The surface this binder covers, on a response regulator from Sphingobacterium, centers on a helix with exposed isoleucine and phenylalanine side chains. Around that greasy patch lie loops offering polar side chains, charges and free backbone groups. The binder is a helical miniprotein of 88 residues that meets the site with its second and third helices.

Target sequence: MADYNVVLIDDNAIFRFIFENMVKNIENITIDFISYENALDALGALTAPNQMNSKMPDYIFVDINMPYMSGWEMMDKIQEESYRFILTSKIFIISSSHLESDKQKINQYPFILDYVQKPLNKEKLKELLTNA

Starting binder: MSRFNIVRYLKRLKERVKRLLRSGEVRDPEDRELLLLILQMLDIIMEIADPELQRRYLELFVRLLPEEERKKRRRRRRRRRRRRRRRR

Predicted structure:
Amino acid sequence: MADYNVVLIDDNAIFRFIFENMVKNIENITIDFISYENALDALGALTAPNQMNSKMPDYIFVDINMPYMSGWEMMDKIQEESYRFILTSKIFIISSSHLESDKQKINQYPFILDYVQKPLNKEKLKELLTNA
Amino acid sequence: MSRFNIVRYLKRLKERVKRLLRSGEVRDPEDRELLLLILQMLDIIMEIADPELQRRYLELFVRLLPEEERKKRRRRRRRRRRRRRRRR
């Protein structure tokens, strides 16, 4: 049994690889990791009809800057549909933006726990997973 | 190729990327983000002790980088089209 189930949604394949490497190498924590390259694939998986036999993710990290459906558009969809996974999953937005207006936008979505600024390292990820 | 020769090559590449970032000539946030990701990937590859795994990660890096550059170019073209339409 993994200590945590973690999902990453980001269209950047290099970032997905780096993120996976970091979470799987956190000392004393076992991570079950899945990533998606776009919001639609992720939503399809998270809302599949037979989810009752699957454990929902503990953490979901969502990149903002994705083509077709941005991270914010994905948050809009989640809020509109009131998907059940928001009751149990801790959702973080990740972005390279330093703008305060971008950071404050999470306040429009009560189910988002925090805005995490890139670049990320293993120590920051461990902190997020153990203190959230 | 030996692990030692790979690490030496990657150290040289890492220094070139660092110099580019320090120069201030790369201003676009997406370009800077990709360069920072390249630095992280190079560090991961250099720290791999198993030569077979190291080679596989290097091959993965070589495959992934051109695709990410293409994605950036597509996003830039879409942004430029949107700006042109708004100026009408």
């Amino acid at each position: 049994m993994a200590d945590y189930n973690v999902v990453l949604i980001d269209d950047n394949a290099i970032f997905r690889f780096i993120f996976e490497n970091m979470v799987k190498n956190i000392e004393n924590i076992t991570i079950d990791f899945i990533s998606y390259e776009n919001a639609l694939d992720a939503l399809g998986a998270l809302t599949a009809p037979n989810q009752m036999n699957s454990k929902m993710p503990d953490y979901i990290f969502v990149d903002i800057n994705m083509p077709y459906m941005s991270g914010w558009e994905m948050m809009d969809k989640i809020q509109e549909e009131s998907y059940r996974f928001i009751l149990t999953s801790k959702i973080f937005i990740i972005s390279s933006s330093h703008l305060e207006s971008d950071k404050q936008k999470i306040n429009q979505y009560p189910f988002i726990l925090d805005y995490v600024q890139k670049p990320l390292n293993k120590e920051k990820l461990k902190e997020l997973l153990t203190n959230a | 190729m030996s692990r030692f020769n790979i690490v030496r090559y990657l150290k040289r590449l890492k220094e070139r990327v660092k110099r580019l970032l320090r120069s201030g000539e790369v201003r676009d946030p997406e370009d800077r983000e990709l360069l920072l990701l390249i630095l992280q990937m190079l560090d991961i590859i250099m720290e791999i002790a198993d030569p077979e795994l190291q080679r596989r990660y290097l091959e993965l890096f070589v495959r992934l980088l051109p695709e990410e550059e293409r994605k950036k170019r597509r996003r830039r073209r879409r942004r430029r089209r949107r700006r042109r339409r708004r100026r009408r």

Nothing here is measured: the structures and the changes in binding are all predictions. Each variant is made from, and compared with, the best design so far, called the parent sequence. Mutations are always in the binder.

The first variant is I44N, and its predicted effect is strongly negative. In the parent, I44 on helix 2 rests against the target's I18 and N21. Asparagine is similar in size but polar, so it probably makes a poor cover for the greasy patch. The variant has no reliable placement on the target and is dropped.

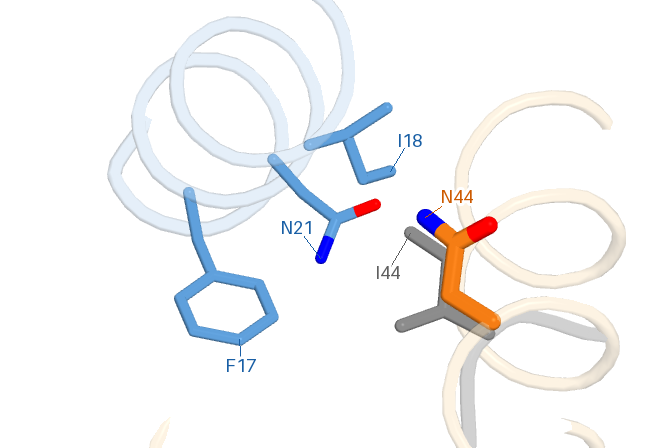
I44N laid onto the parent's pose, with the old side chain in gray, the new one in orange and target residues F17, I18 and N21 in blue. Throughout, dashed lines are the polar contacts of just the one model drawn; the description keeps to bonds found in a majority of the models.

Combining L37D, M41W and L65F also has a large negative predicted effect. The binder's L37 lies against target F15 and I18, its M41 against F17 and I18, and its L65 only grazes I14. Burying an aspartate's charge is usually costly, and tryptophan may be too bulky, but no dependable complex emerges and the blame cannot be divided.

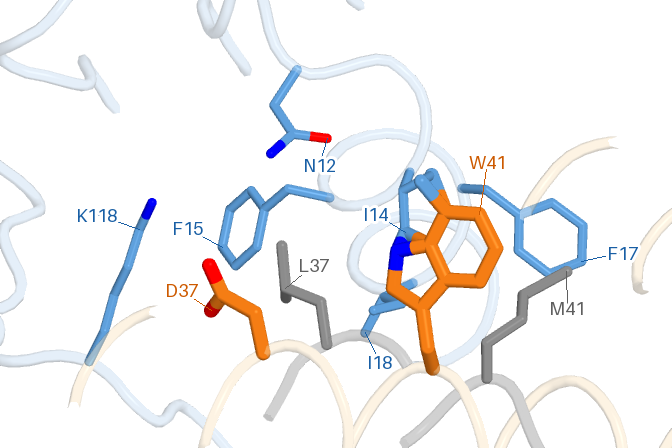
L37D and M41W with target residues including I14, F15, F17 and I18.

K71R keeps a positive charge on helix 3, yet the predicted effect is sharply negative. The lysine donates a hydrogen bond to the backbone of target D11, close to the target's positively charged R16. Arginine's broader tip may not fit that spot, though the variant's position is too uncertain to tell.

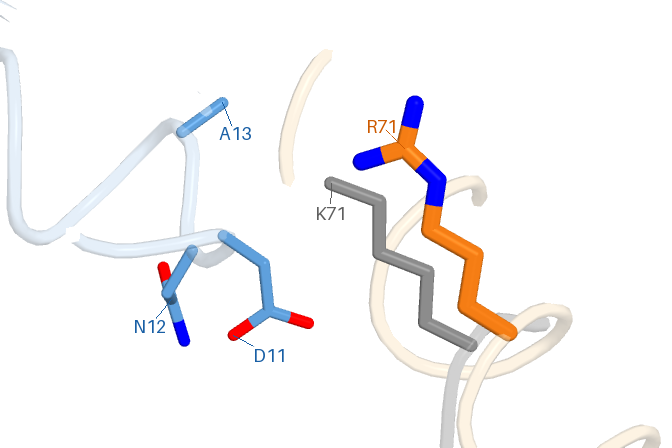
K71R laid onto the parent's pose, beside target D11, N12 and A13.

Next come E30N, Q40M and L64I together, with a strongly negative predicted effect. In the parent, E30 hydrogen-bonds to target N65, and L64 covers target A13 and I14. Binder Q40 both leans on target I18 and hydrogen-bonds to the backbone of L120. Methionine cannot make that bond, which is one possible reason the variant finds no clear binding mode.

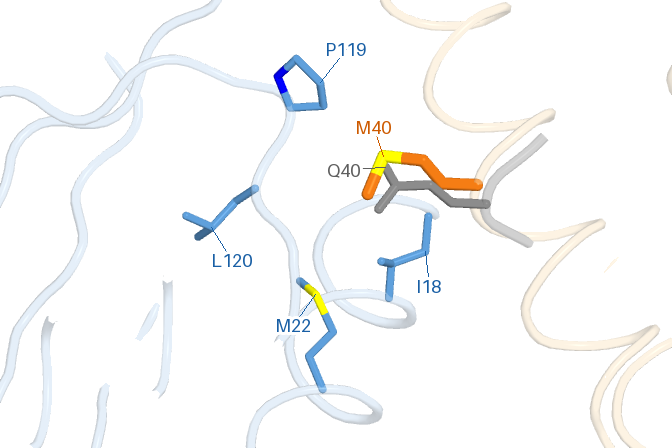
Q40M with target I18, M22, P119 and L120.

For E68P with R75D, the prediction is again heavily negative. Binder E68 lies along target N12, A13 and I14 and hydrogen-bonds to the A13 backbone, while binder R75 forms a salt bridge with target D11. Proline tends to disrupt a helix, and aspartate would face a like charge. Either could explain why no convincing complex is modelled.

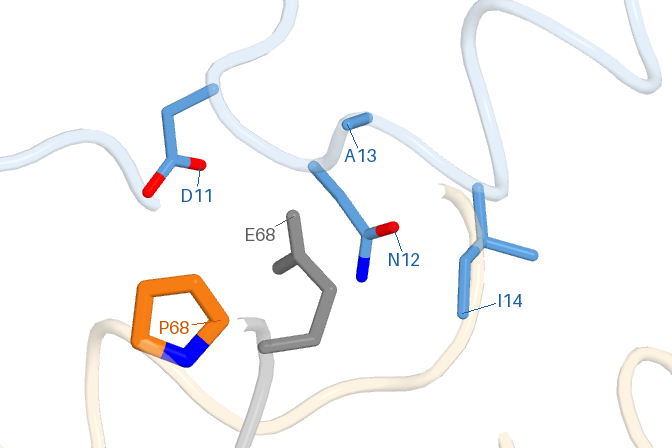
E68P laid onto the parent's pose, near target D11, N12, A13 and I14.

E30M alone has a negative predicted effect. The glutamate's hydrogen bond to target N65 disappears, and methionine finds no lasting contact in exchange. This edge of the site seems to prefer a polar partner.

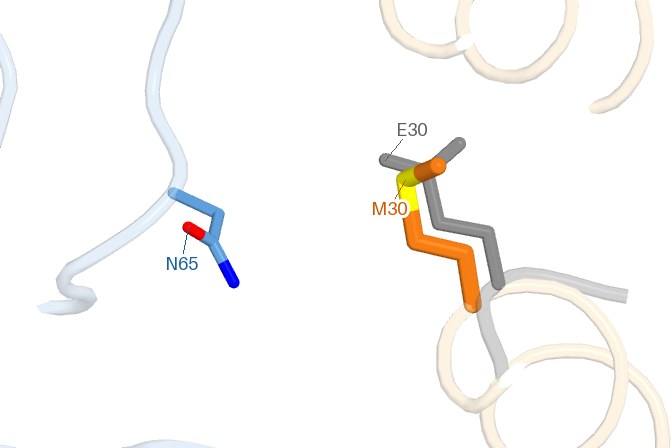
E30M beside target N65.

The trio E30P, E33V and L60H comes out strongly negative in the prediction. It removes the bond from E30 to target N65, along with E33's hydrogen bond to target S96 and salt bridge to K118. It also puts a more polar ring where L60 meets target F17. With no trustworthy structure for the variant, the cause stays open.

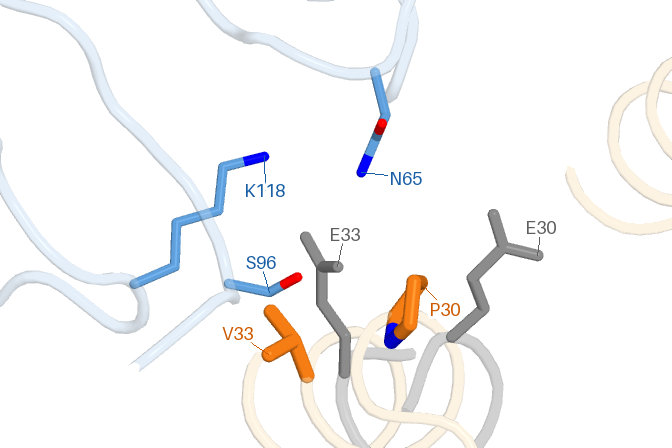
E33V and E30P with target N65, S96 and K118.

Q40F by itself produces a large negative predicted effect. Phenylalanine could in principle lie against target I18, but it is bulkier than glutamine and cannot hydrogen-bond to the backbone of target L120. The binder no longer settles in a definite place, suggesting that greasiness is not enough here.

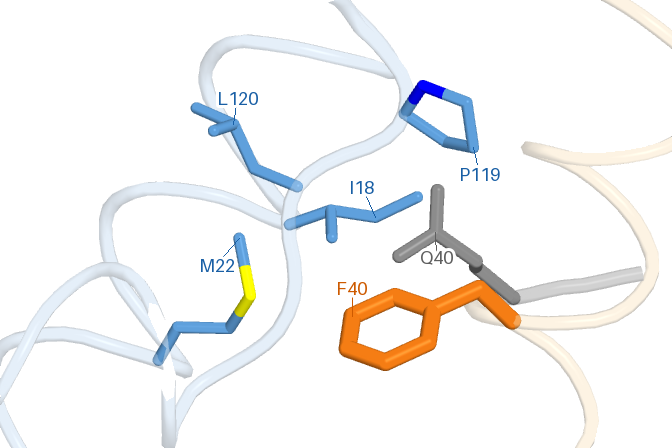
Q40F among target I18, M22, P119 and L120.

Pairing R16E with L64I gives a negative predicted effect. The binder's R16, on helix 1, has no stable contact with the target, and neither does its replacement. I64 covers target A13 and I14 as leucine does, and binder M41 gains contact with I14. These contacts do not explain the decline, and the starting design remains the parent sequence.

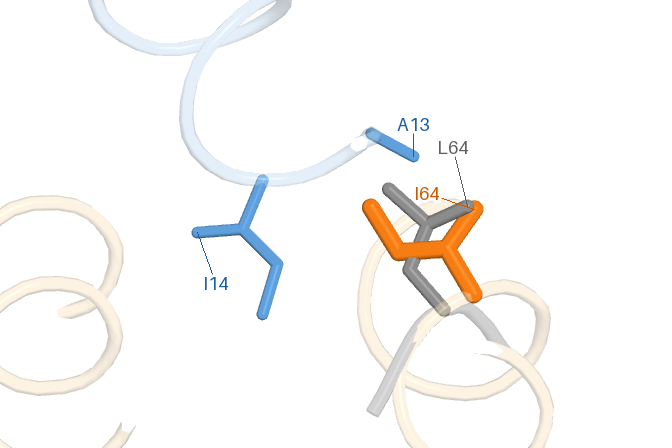
L64I against target A13 and I14.

With E33V and L64I, the predicted effect is positive. Valine gives up the glutamate's hydrogen bond and salt bridge and instead nestles against the same target residues, S96 and K118. Exposed polar pairs compete with water, so a compact nonpolar contact may serve as well or better. I64 stays on target A13 and I14, and binder M41 again reaches I14. The contrast with the previous variant points toward V33, but that variant also carries R16E, so neither mutation is isolated. Both enter the new parent sequence.

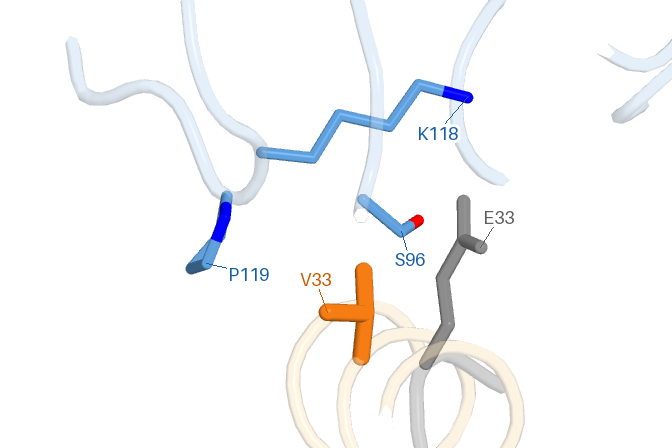
E33V with target S96, K118 and P119.

On this new parent, Q40H plus K71R has a strongly negative predicted effect. Both original side chains hydrogen-bond to the target's backbone, Q40 at L120 and K71 at D11. Histidine and arginine can donate such bonds too, but their reach and shape may not suit partners held so rigidly. The variant cannot be placed with confidence.

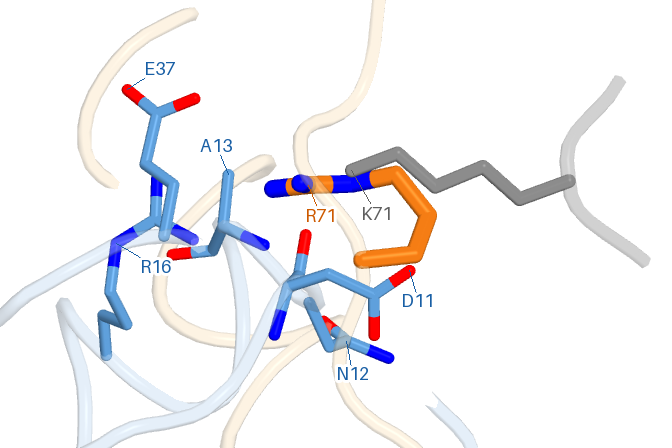
K71R laid onto the parent's pose, with target D11, N12, A13, R16 and E37.

The predicted effect of K71Q is also far into the negative. Glutamine loses the bond to the backbone of target D11 and only brushes D11 and P67. Elsewhere, binder R74 gains contact with target P67 and binder R78 forms a salt bridge with target E73, without making up the loss. Taken with K71R, this suggests that lysine's shape and charge both matter.

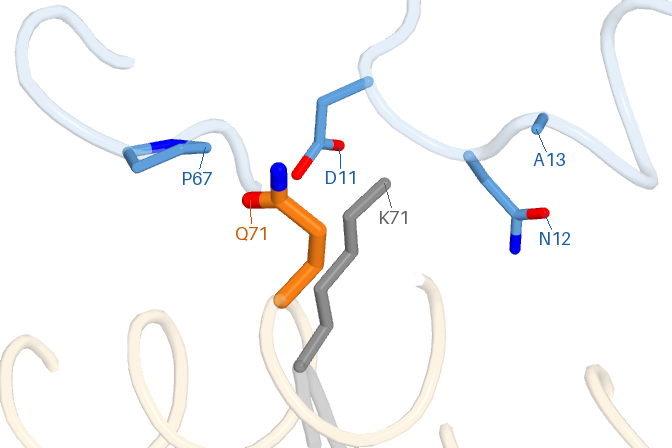
K71Q near target D11, N12, A13 and P67.

Changing two rim positions, with P29Y and R78H, is strongly negative for predicted binding. In the parent, P29 only skims target S96, and R78 is just within reach of target N65 and P67. Such light contacts do not account for so large a drop, and the variant yields no reliable complex to inspect.

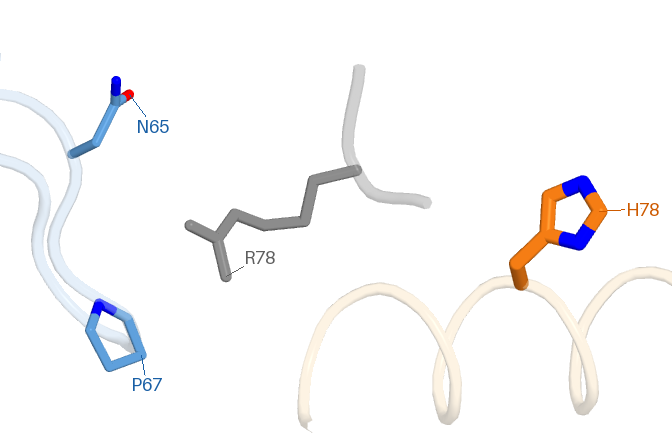
R78H laid onto the parent's pose, beside target N65 and P67.

P29V with E68K likewise has a large negative predicted effect, leaving the binder's placement uncertain. Binder E68 bonds to the backbone of target A13 at the start of a helix, where exposed amide groups welcome a negative charge. Lysine would plausibly be unwelcome there, although V29 may contribute too.

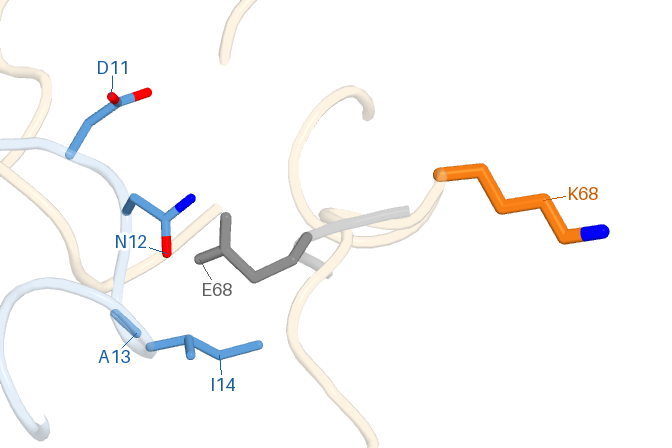
E68K laid onto the parent's pose, with target D11, N12, A13 and I14.

L53E is about neutral in its predicted effect. Neither side chain at this helix 3 position keeps in touch with the target. The contact between binder L60 and target F17 is lost at no evident cost, and the mutation is not kept.

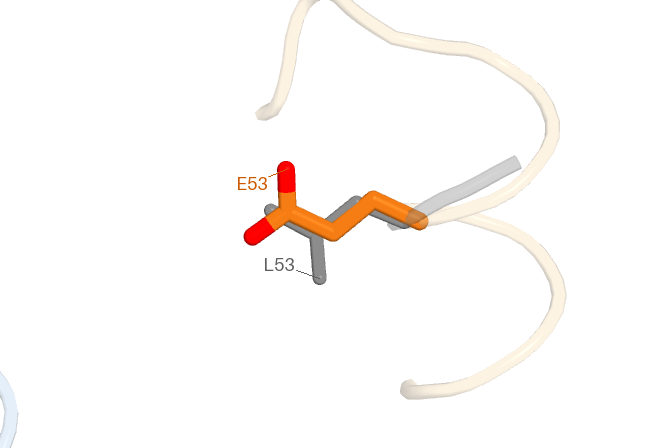
L53E, with no target residue close enough to be drawn.

P29Q has a positive predicted effect. Where proline hardly reaches target S96, glutamine hydrogen-bonds to its backbone, and also bonds to and rests against target H98. On helix 3, binder R78 gains hydrogen bonds to target N65. A longer polar side chain seems able to engage a loop that proline leaves unused, and Q29 joins the parent sequence.

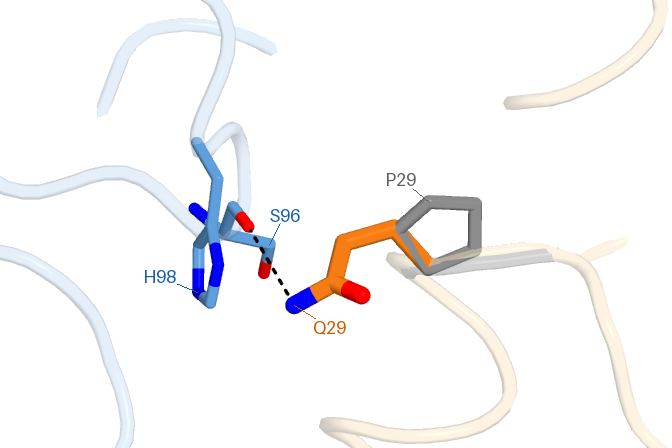
P29Q with target S96 and H98.

Making Q40G, I44V and K71Q together sends the predicted effect steeply negative. Glycine removes the side chain that spans target I18 and L120, valine shortens the one covering target F17, I18 and N21, and K71Q has already fared badly alone. No credible binding mode remains, and any of the three could contribute.

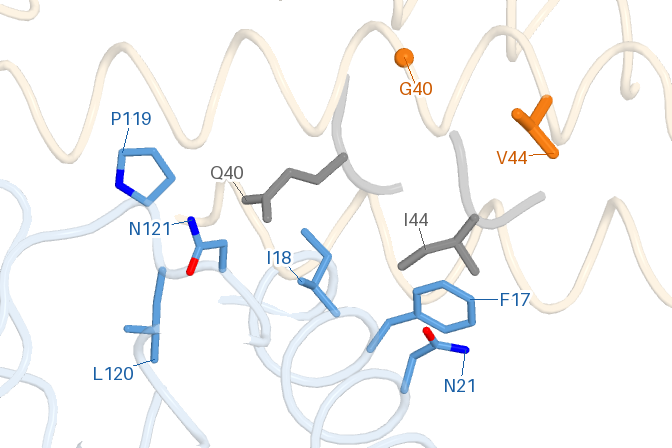
I44V and Q40G laid onto the parent's pose, with target residues including F17, I18, N21 and L120.

For L39I, L60Y and R73A, the predicted effect is positive. Only position 60 steadily touches the target, where tyrosine takes over leucine's contact with F17, plausibly a good pairing of aromatic rings. Binder E30 now also lies against target N65, binder R75 stops doing so, and binder K71 is no longer close to the like charge of target R16. The gain cannot be assigned to one mutation, and all three are kept.

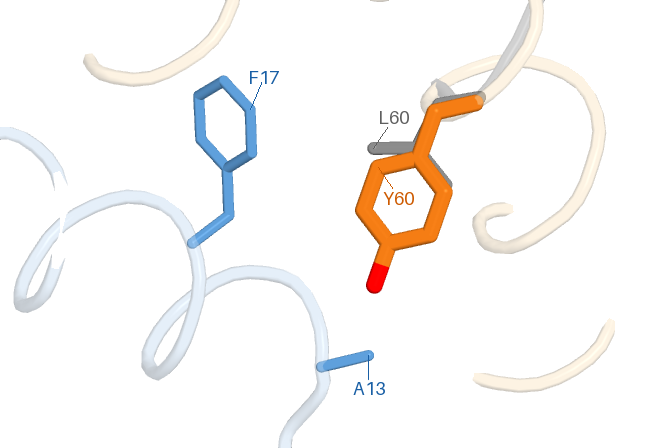
L60Y with target A13 and F17.

That variant is the best design overall. It carries P29Q, E33V, L39I, L60Y, L64I and R73A, its interface is modelled with confidence, and its predicted binding is far better than that of the start.

Final binder: MSRFNIVRYLKRLKERVKRLLRSGEVRDQEDRVLLLLIIQMLDIIMEIADPELQRRYLEYFVRILPEEERKKARRRRRRRRRRRRRRR

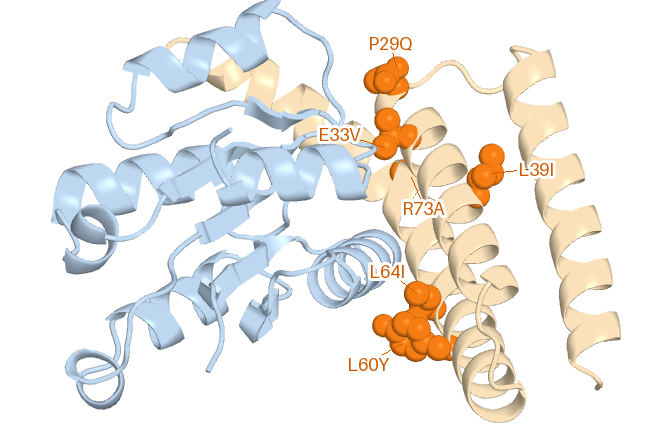
The whole final complex, with the target in pale blue, the binder in pale orange and the side chains that differ from the start as orange spheres.

Against this target, the predictions favor a nonpolar center over the target's I14, F15, F17 and I18. The binder supplies it with L37, M41 and I44 on helix 2 and Y57, Y60 and I64 on helix 3, with both tyrosines on F17. Around that center they favor polar side chains that reach the target's backbone: glutamine at 40 for L120, lysine at 71 for D11 and, on evidence from combined mutations only, glutamate at 68 for A13.

At the rim, the favored binder has glutamine at 29 for target H98, glutamate at 30 for target N65, and a compact valine at 33 against target S96 and K118. Its arginines extend the modelled interface, with R75 pairing with target D11, R78 and R82 along the target loop from N65 to S70, and R83 pairing with target D102, though none is tested alone.

The predictions argue against polar or charged replacements for L37 and I44, rings at 40, methionine at 30 and charge reversals at 68 or 75, with the clearest evidence where a mutation stands alone. They also argue against trusting a substitution because it looks conservative: at position 71, neither arginine nor glutamine stands in for lysine.